Engineer: The target is chemoreceptor glutamine deamidase CheD from Purpureocillium: MPETKKNEVSMGDFDSRKVGESELFSKGFGTCVGVVVTGEPRRGGPTRFLLHLSLGSDWSEARKKWDEFVEAVEASGMRRMRGYLLTIDTTLAKDPDLANDDDLRSVAEGLEIDYRRVKENLQRLVGRDNVVHATHGFGKTTDMKVDENNVVTFNGKRM

The starting minibinder is: MKFTKEQKERLKKLIIRLGVEIFLEANGKTIEDILKLSPEELEKMDNFVQQFVSYAFYRIVNR

In silico complex, binder last:
Amino acid sequence: MPETKKNEVSMGDFDSRKVGESELFSKGFGTCVGVVVTGEPRRGGPTRFLLHLSLGSDWSEARKKWDEFVEAVEASGMRRMRGYLLTIDTTLAKDPDLANDDDLRSVAEGLEIDYRRVKENLQRLVGRDNVVHATHGFGKTTDMKVDENNVVTFNGKRM
Amino acid sequence: MKFTKEQKERLKKLIIRLGVEIFLEANGKTIEDILKLSPEELEKMDNFVQQFVSYAFYRIVNR
Repeated sequence: MPETKKNEVSMGDFDSRKVGESELFSKGFGTCVGVVVTGEPRRGGPTRFLLHLSLGSDWSEARKKWDEFVEAVEASGMRRMRGYLLTIDTTLAKDPDLANDDDLRSVAEGLEIDYRRVKENLQRLVGRDNVVHATHGFGKTTDMKVDENNVVTFNGKRM
Repeated sequence: MKFTKEQKERLKKLIIRLGVEIFLEANGKTIEDILKLSPEELEKMDNFVQQFVSYAFYRIVNR
């Protein structure tokens, strides 16, 4: 009898799935970063990981979870990996009505820096040309999924 | 300059209000619409606001 696993990844967590196992999904990405890594499995190993990365109050907290995620991905032995990154579009935070606020501008600049850090780290993990980056609107939330065929979507749109 | 405990609590309330305003504008809603949001829409607002407040508070206090 096959074991049923929870297929929702909570904020701040990651999980993985093997050939023949269910999809992974996570909900409620606001300023948090969505990360999926897919690849060809090592025998008995996973083909897909999903991370809901909370930026928290500073990068050092996010870095701890990121390092745990990277360790798990590397230990999996997946090859020919591709990375998928979901962030908000920080250029939308430059709306004239909001962008004239020094505090909001500082927040948007910080997000841009942290998103770039995550992207660069993901590129290091899977290869520079193997990352797809999608964005959603500032002030919106979206969901991310990787299905059993390693197809990655956000709010139903294929990345 | 450091913020007092009282100043931080007041700042957090202001940032929460800002986060709610950002959510409402982005989603074509007004303040009156808050009472009409579905449970799914409320969850989306809560998720965005929680994430925004956590990040924004840090950036402003440490600016």

Analyst: Every structure and binding effect here comes from prediction, not laboratory measurement.

Engineer: The first round changes the binder by Glu25Leu+Lys44Thr+Asn47Glu. Glu25, in helix 1, sits near the target's like-charged Asp97. In helix 3, Lys44 grazes target Thr141 and Asn47 rests on target Gly28. Gain, loss or neutral?

Analyst: A large predicted loss. Leu25 meets target Leu98 and Thr44 lies against Thr141, while Glu47 only brushes Gly28 and Thr141. Removing a repulsion sounds helpful, and these contacts don't explain so steep a drop.

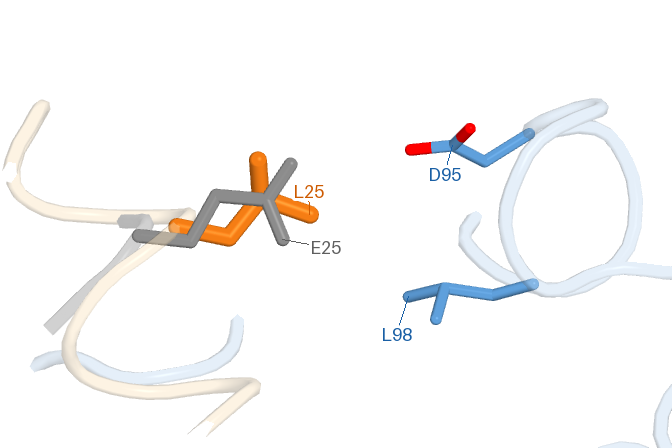
Glu25Leu near target Asp95 and Leu98, with the old side chain gray, the new one orange and target residues blue. These views use one predicted model apiece and draw its polar contacts as dashes; a bond that most other predictions lack is treated as absent in the text.

Engineer: From the start again, is Asn27Met+Phe48Pro+Tyr55Phe a gain in affinity? Asn27 hydrogen-bonds to the backbone of target Gly139, and Phe48 covers target Phe138 and Gly139. Tyr55 nestles among target Leu55, Val107, Gly110, Leu111 and Asp114, hydrogen-bonding to Asp114 and the Gly110 and Leu111 backbone.

Analyst: No, predicted affinity falls sharply. The binder shifts, Met27 loses contact, Pro48 touches target Met11 instead, and Phe55 has no hydroxyl for those bonds. Proline may also distort helix 3.

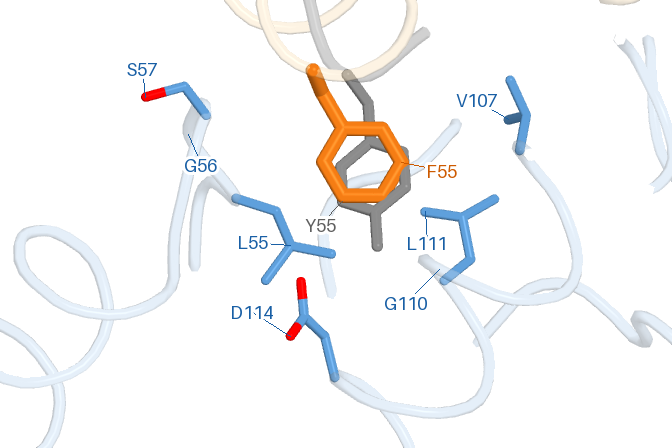
Tyr55Phe among target Leu55, Val107, Gly110, Leu111 and Asp114.

Engineer: Tell me what Lys44Asn+Asn47Asp+Ile60Leu does to affinity. Positions 44 and 47 still face target Thr141 and Gly28, and Ile60, late in helix 3, touches target Asp103.

Analyst: It raises predicted affinity, making this the best design so far. Asn44 hydrogen-bonds to Thr141, Asp47 stays on Gly28, and Leu60 adds target Val107. Binder Arg59 also gains a backbone bond to target Ser106. A closer fit probably helps, though no change can be credited alone.

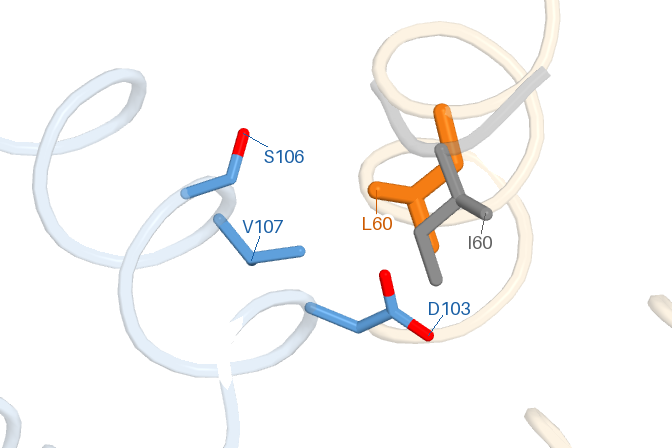
Ile60Leu beside target Asp103, Ser106 and Val107.

Engineer: Building on that, Ala56Asn+Leu60Tyr: keep or toss? Both helix 3 residues lean on target Val107, and Leu60 also on Asp103.

Analyst: Toss; modelled binding is far worse. The binder sits differently, with Asn56 skimming target Thr31 and Val107, and Tyr60 reaching Ser106, Val107 and Gly110 and bonding to Asp114. Larger, more polar side chains may not fit against this target helix in the earlier arrangement.

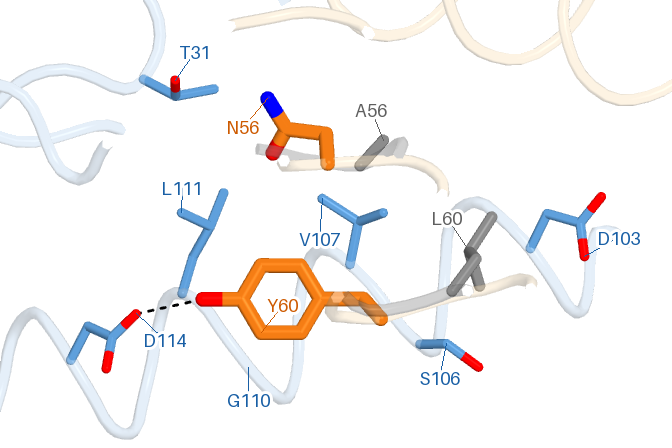
Leu60Tyr+Ala56Asn with target Thr31, Asp103, Val107 and Asp114.

Engineer: Does Phe48Trp+Tyr58Asn make the binder stickier? Phe48 now touches target Gly30, Phe138 and Gly139, and Tyr58, also in helix 3, touches target Ser57 and Asp58.

Analyst: Yes, it is predicted to be stickier and becomes the best design so far. Trp48 keeps those partners and adds target Thr31 and Ile88, while Asn58 retains only Ser57. The broader ring plausibly fills the space between the target's loops, though the two changes aren't tested separately.

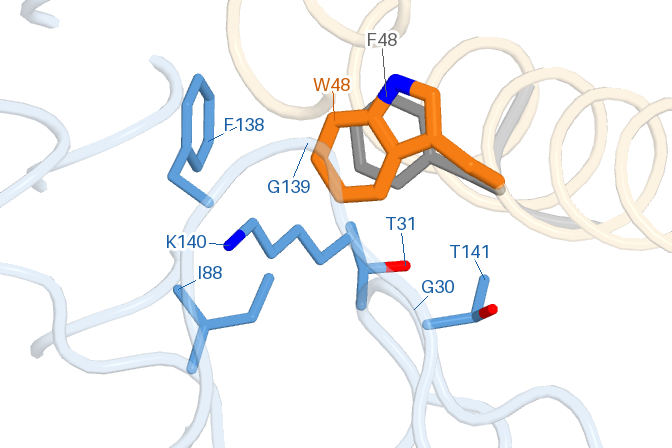
Phe48Trp among target Gly30, Thr31, Ile88, Phe138 and Gly139.

Engineer: On that new base, label Asn27Tyr+Leu60Lys as gain, loss or neutral. Asn27 bonds from helix 1 to target Gly139, and Leu60 lies on target Asp103 and Val107.

Analyst: A large computed loss, with no reliable placement of the binder. Tyrosine may be too bulky to replace that backbone bond, and lysine may suit Val107 poorly despite the acid nearby.

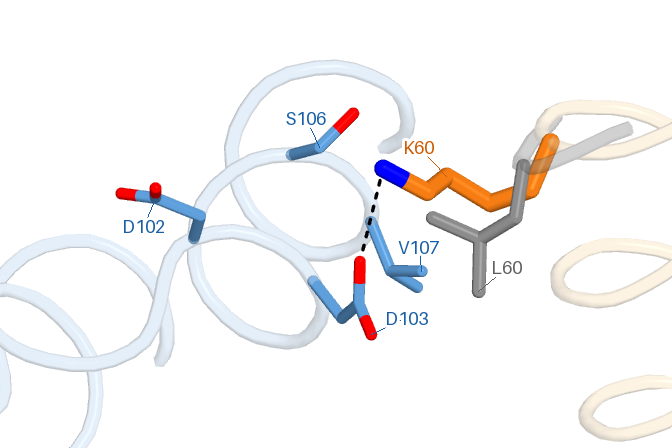
Leu60Lys near target Asp102, Asp103, Ser106 and Val107.

Engineer: Is Tyr55Phe+Arg59Phe+Arg63Lys a gain in affinity? Tyr55 bonds to target Asp114 and nearby backbone. Arg59 bonds to target Ser106 and lies across Val107 and Gly110, and the terminal Arg63 forms a salt bridge with target Asp103.

Analyst: No, expected affinity drops steeply, and the binding arrangement is uncertain. Lysine keeps the charge, but neither phenylalanine side chain can make the old hydrogen bonds, which may loosen the grip on the target helix.

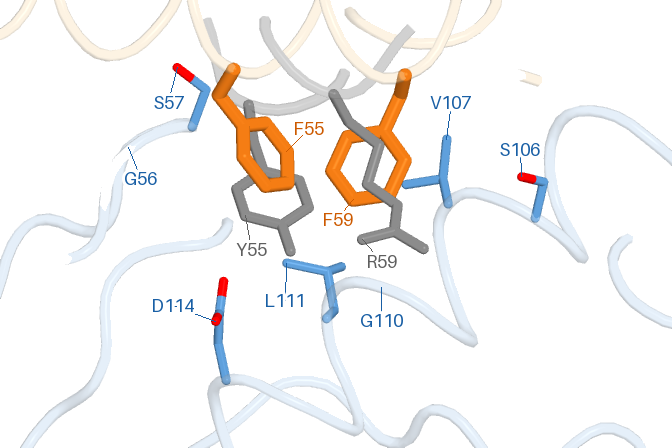
Tyr55Phe+Arg59Phe with target Ser106, Val107, Gly110 and Asp114.

Engineer: What does Gln51His+Arg59Lys do to affinity? Arg59 holds target Ser106. Gln51, midway along helix 3, touches target Met11 and hydrogen-bonds to the backbone of Gly28, Gly30, Thr31 and Cys32.

Analyst: It greatly lowers predicted affinity, leaving no trustworthy complex. Glutamine's flexible amide both donates and accepts hydrogen bonds, and a rigid ring probably can't match its geometry in this loop. Lys59 may contribute too.

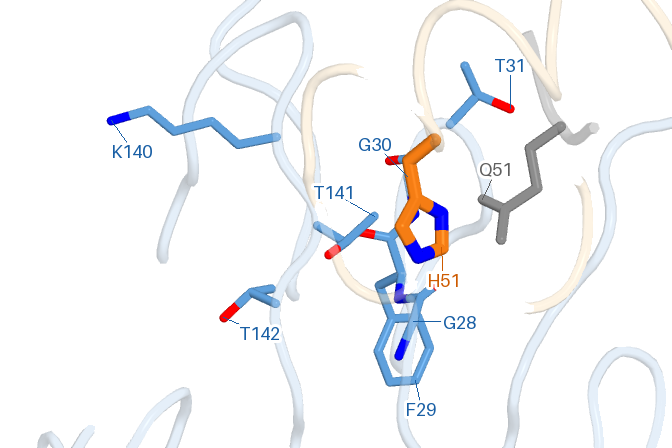
Gln51His, with the variant laid onto the earlier design's pose, near target Gly28, Gly30 and Thr31.

Engineer: Asn44Ser+Phe52Leu+Arg63His: keep or toss? Asn44 by now only grazes target Thr141. Phe52, in helix 3, contacts target Leu104 and Phe138, and Arg63 pairs with target Asp103.

Analyst: Toss; computed binding is much weaker, with no convincing fit. Leucine may underfill the hydrophobic patch, and mostly uncharged histidine is a poor salt-bridge partner.

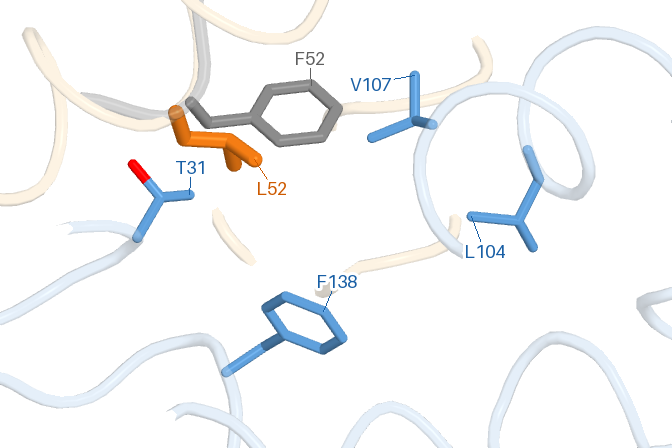
Phe52Leu beside target Thr31, Leu104, Val107 and Phe138.

Engineer: Does Asn27Tyr+Trp48His+Gln51Asn make it stickier? Asn27 bonds to target Gly139, Trp48 spans target Gly30, Thr31, Ile88, Phe138 and Gly139, and Gln51 bonds along the target's Gly28 to Cys32 backbone.

Analyst: No, it is predicted to be far less sticky, and its position is unresolved. Asn51 keeps the amide but may fall short of the backbone, His48 offers less surface, and Tyr27 could also be responsible.

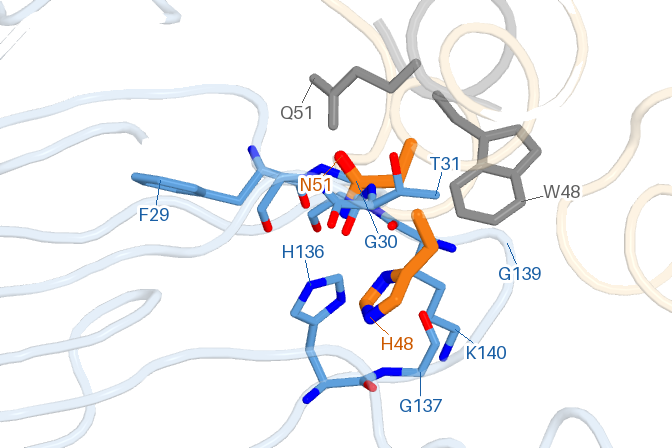
Gln51Asn+Trp48His, with the variant laid onto the earlier design's pose, near target Gly30, Thr31, Cys32 and Gly139.

Engineer: Gain, loss or neutral for Leu18Trp+Glu43Asp? Leu18, in helix 1, touches target Leu104, and Glu43, in helix 3, brushes target Lys27.

Analyst: Neutral in the prediction, so neither is carried forward. Trp18 keeps Leu104 and adds target Asp103, while Asp43 makes no lasting contact. These look like peripheral positions with room to vary.

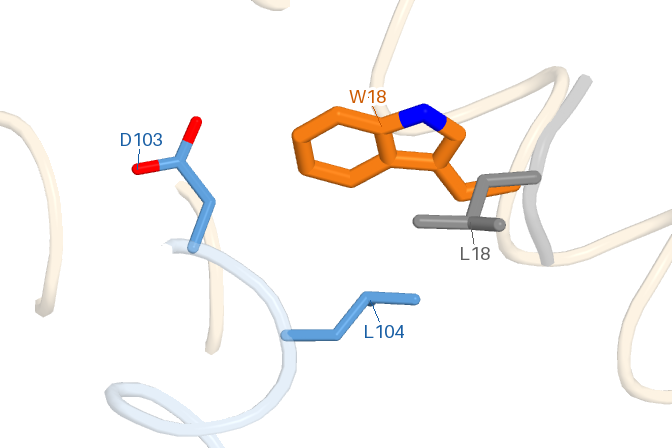
Leu18Trp beside target Asp103 and Leu104.

Engineer: Is Ala56Asn+Arg59Leu a gain in affinity? Both residues touch target Val107, and Arg59 also meets Gly110 and bonds to Ser106.

Analyst: No, modelled affinity is far lower, with no dependable placement. Leucine's side chain cannot bond to Ser106, and asparagine may crowd Val107, as it might have in round four.

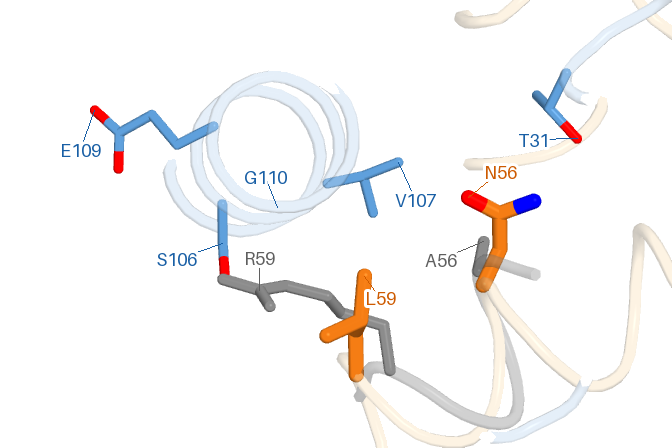
Arg59Leu+Ala56Asn with target Thr31, Ser106, Val107 and Gly110.

Engineer: Tell me what Ala26Trp+Trp48Ser+Tyr55Phe does to affinity. Ala26, in helix 1, sits against target Gly139 and Lys140. Trp48 covers target Phe138 and its neighbours, and Tyr55 bonds to target Asp114.

Analyst: It lowers predicted affinity drastically, and no clear arrangement emerges. Ser48 gives up the large ring, Phe55 gives up the hydroxyl, and Trp26 may collide with the target loop. Any of them could account for it.

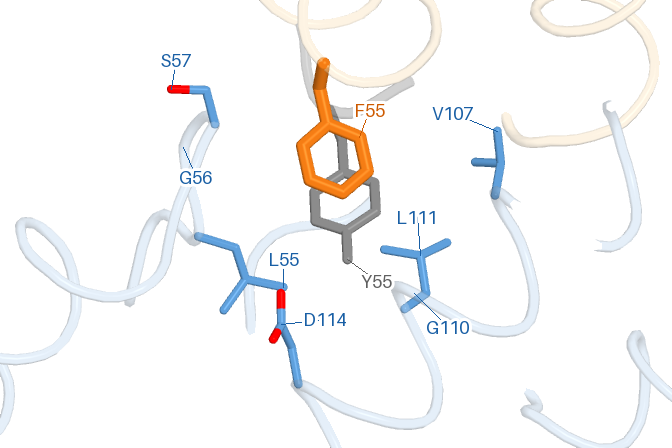
Tyr55Phe near target Leu55, Gly110, Leu111 and Asp114.

Engineer: Phe23Tyr+Tyr55Leu+Leu60Arg: keep or toss? Phe23, in helix 1, skims target Gly139. Tyr55 sits between target Leu55 and the helix bearing Asp114, and Leu60 rests on target Asp103 and Val107.

Analyst: Toss; binding is expected to be far worse, and the docking is doubtful. Leu55 in the binder has neither tyrosine's reach nor its hydroxyl, and Arg60 puts a charge beside hydrophobic Val107. Tyr23's part is unclear.

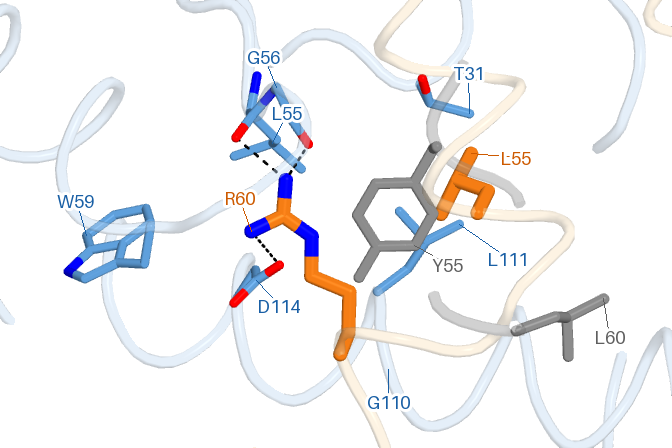
Tyr55Leu+Leu60Arg with target Leu55, Gly110, Leu111 and Asp114.

Engineer: Does Ala26Lys+Tyr55Ile+Leu60Ile make it stickier? Ala26 adjoins target Gly139 and Lys140, while Tyr55 and Leu60 both grip the target helix around Val107.

Analyst: No, much less sticky by prediction. The binder moves, Lys26 loses contact, Ile55 only grazes target Gly56, and Ile60 only grazes target Asp103. Binder Ala56 leaves Val107 too. Isoleucine at 60 is tolerated in the starting design, so the lost tyrosine or repulsion between Lys26 and target Lys140 seems likelier.

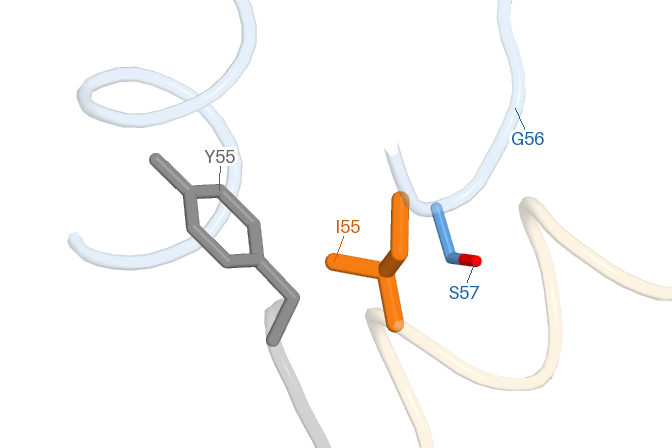
Tyr55Ile, with the old binder laid onto the new pose, near target Gly56 and Ser57.

Engineer: Label Asn27Glu+Asp47His+Asn62Asp as gain, loss or neutral. Asn27 bonds to target Gly139, Asp47 rests on target Gly28, and Asn62, ending helix 3, has no regular partner.

Analyst: Neutral for predicted binding, so it isn't adopted. Glu27 forms a salt bridge with target Lys140, His47 stays on Gly28, and Asp62 remains free. The bridge may offset the lost bond to Gly139.

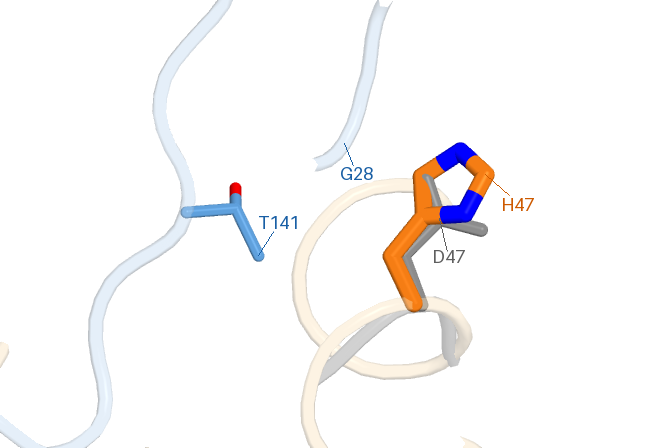
Asp47His beside target Gly28 and Thr141.

Engineer: Which design is best overall?

Analyst: The one from round five, carrying Lys44Asn+Asn47Asp+Phe48Trp+Tyr58Asn+Ile60Leu. It is predicted to bind far better than the start, with a confidently modelled interface: MKFTKEQKERLKKLIIRLGVEIFLEANGKTIEDILKLSPEELENMDDWVQQFVSYAFNRLVNR

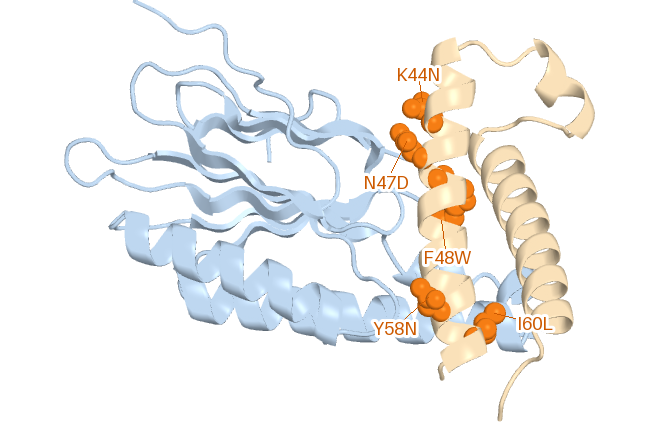
The whole final complex, with the target pale blue, the binder pale orange and side chains that differ from the start as orange spheres.

Engineer: What does this target want from a binder?

Analyst: The predictions favor an interface carried by helix 3, although the changes all come in groups, so individual roles are inferred. Gln51 supplies a long amide for the backbone around target Gly30. Trp48 and Phe52 supply broad aromatic surfaces around target Phe138. Tyr55 needs its ring and hydroxyl to meet target Leu111 and Asp114, and every variant replacing it fares far worse.

Along the target helix, they favor small Ala56 and aliphatic Leu60 against Val107, Arg59 bonding to Ser106, and Arg63 pairing with Asp103. Beside target Gly139 and Lys140, they favor a small residue at binder position 26 and a polar partner, asparagine or glutamate, at 27. Binder positions 18, 43 and 62 appear tolerant.

They argue against shrinking the aromatics, shortening or stiffening Gln51, replacing the two arginines, adding bulk at 26 or 56, and putting a positive charge at 60.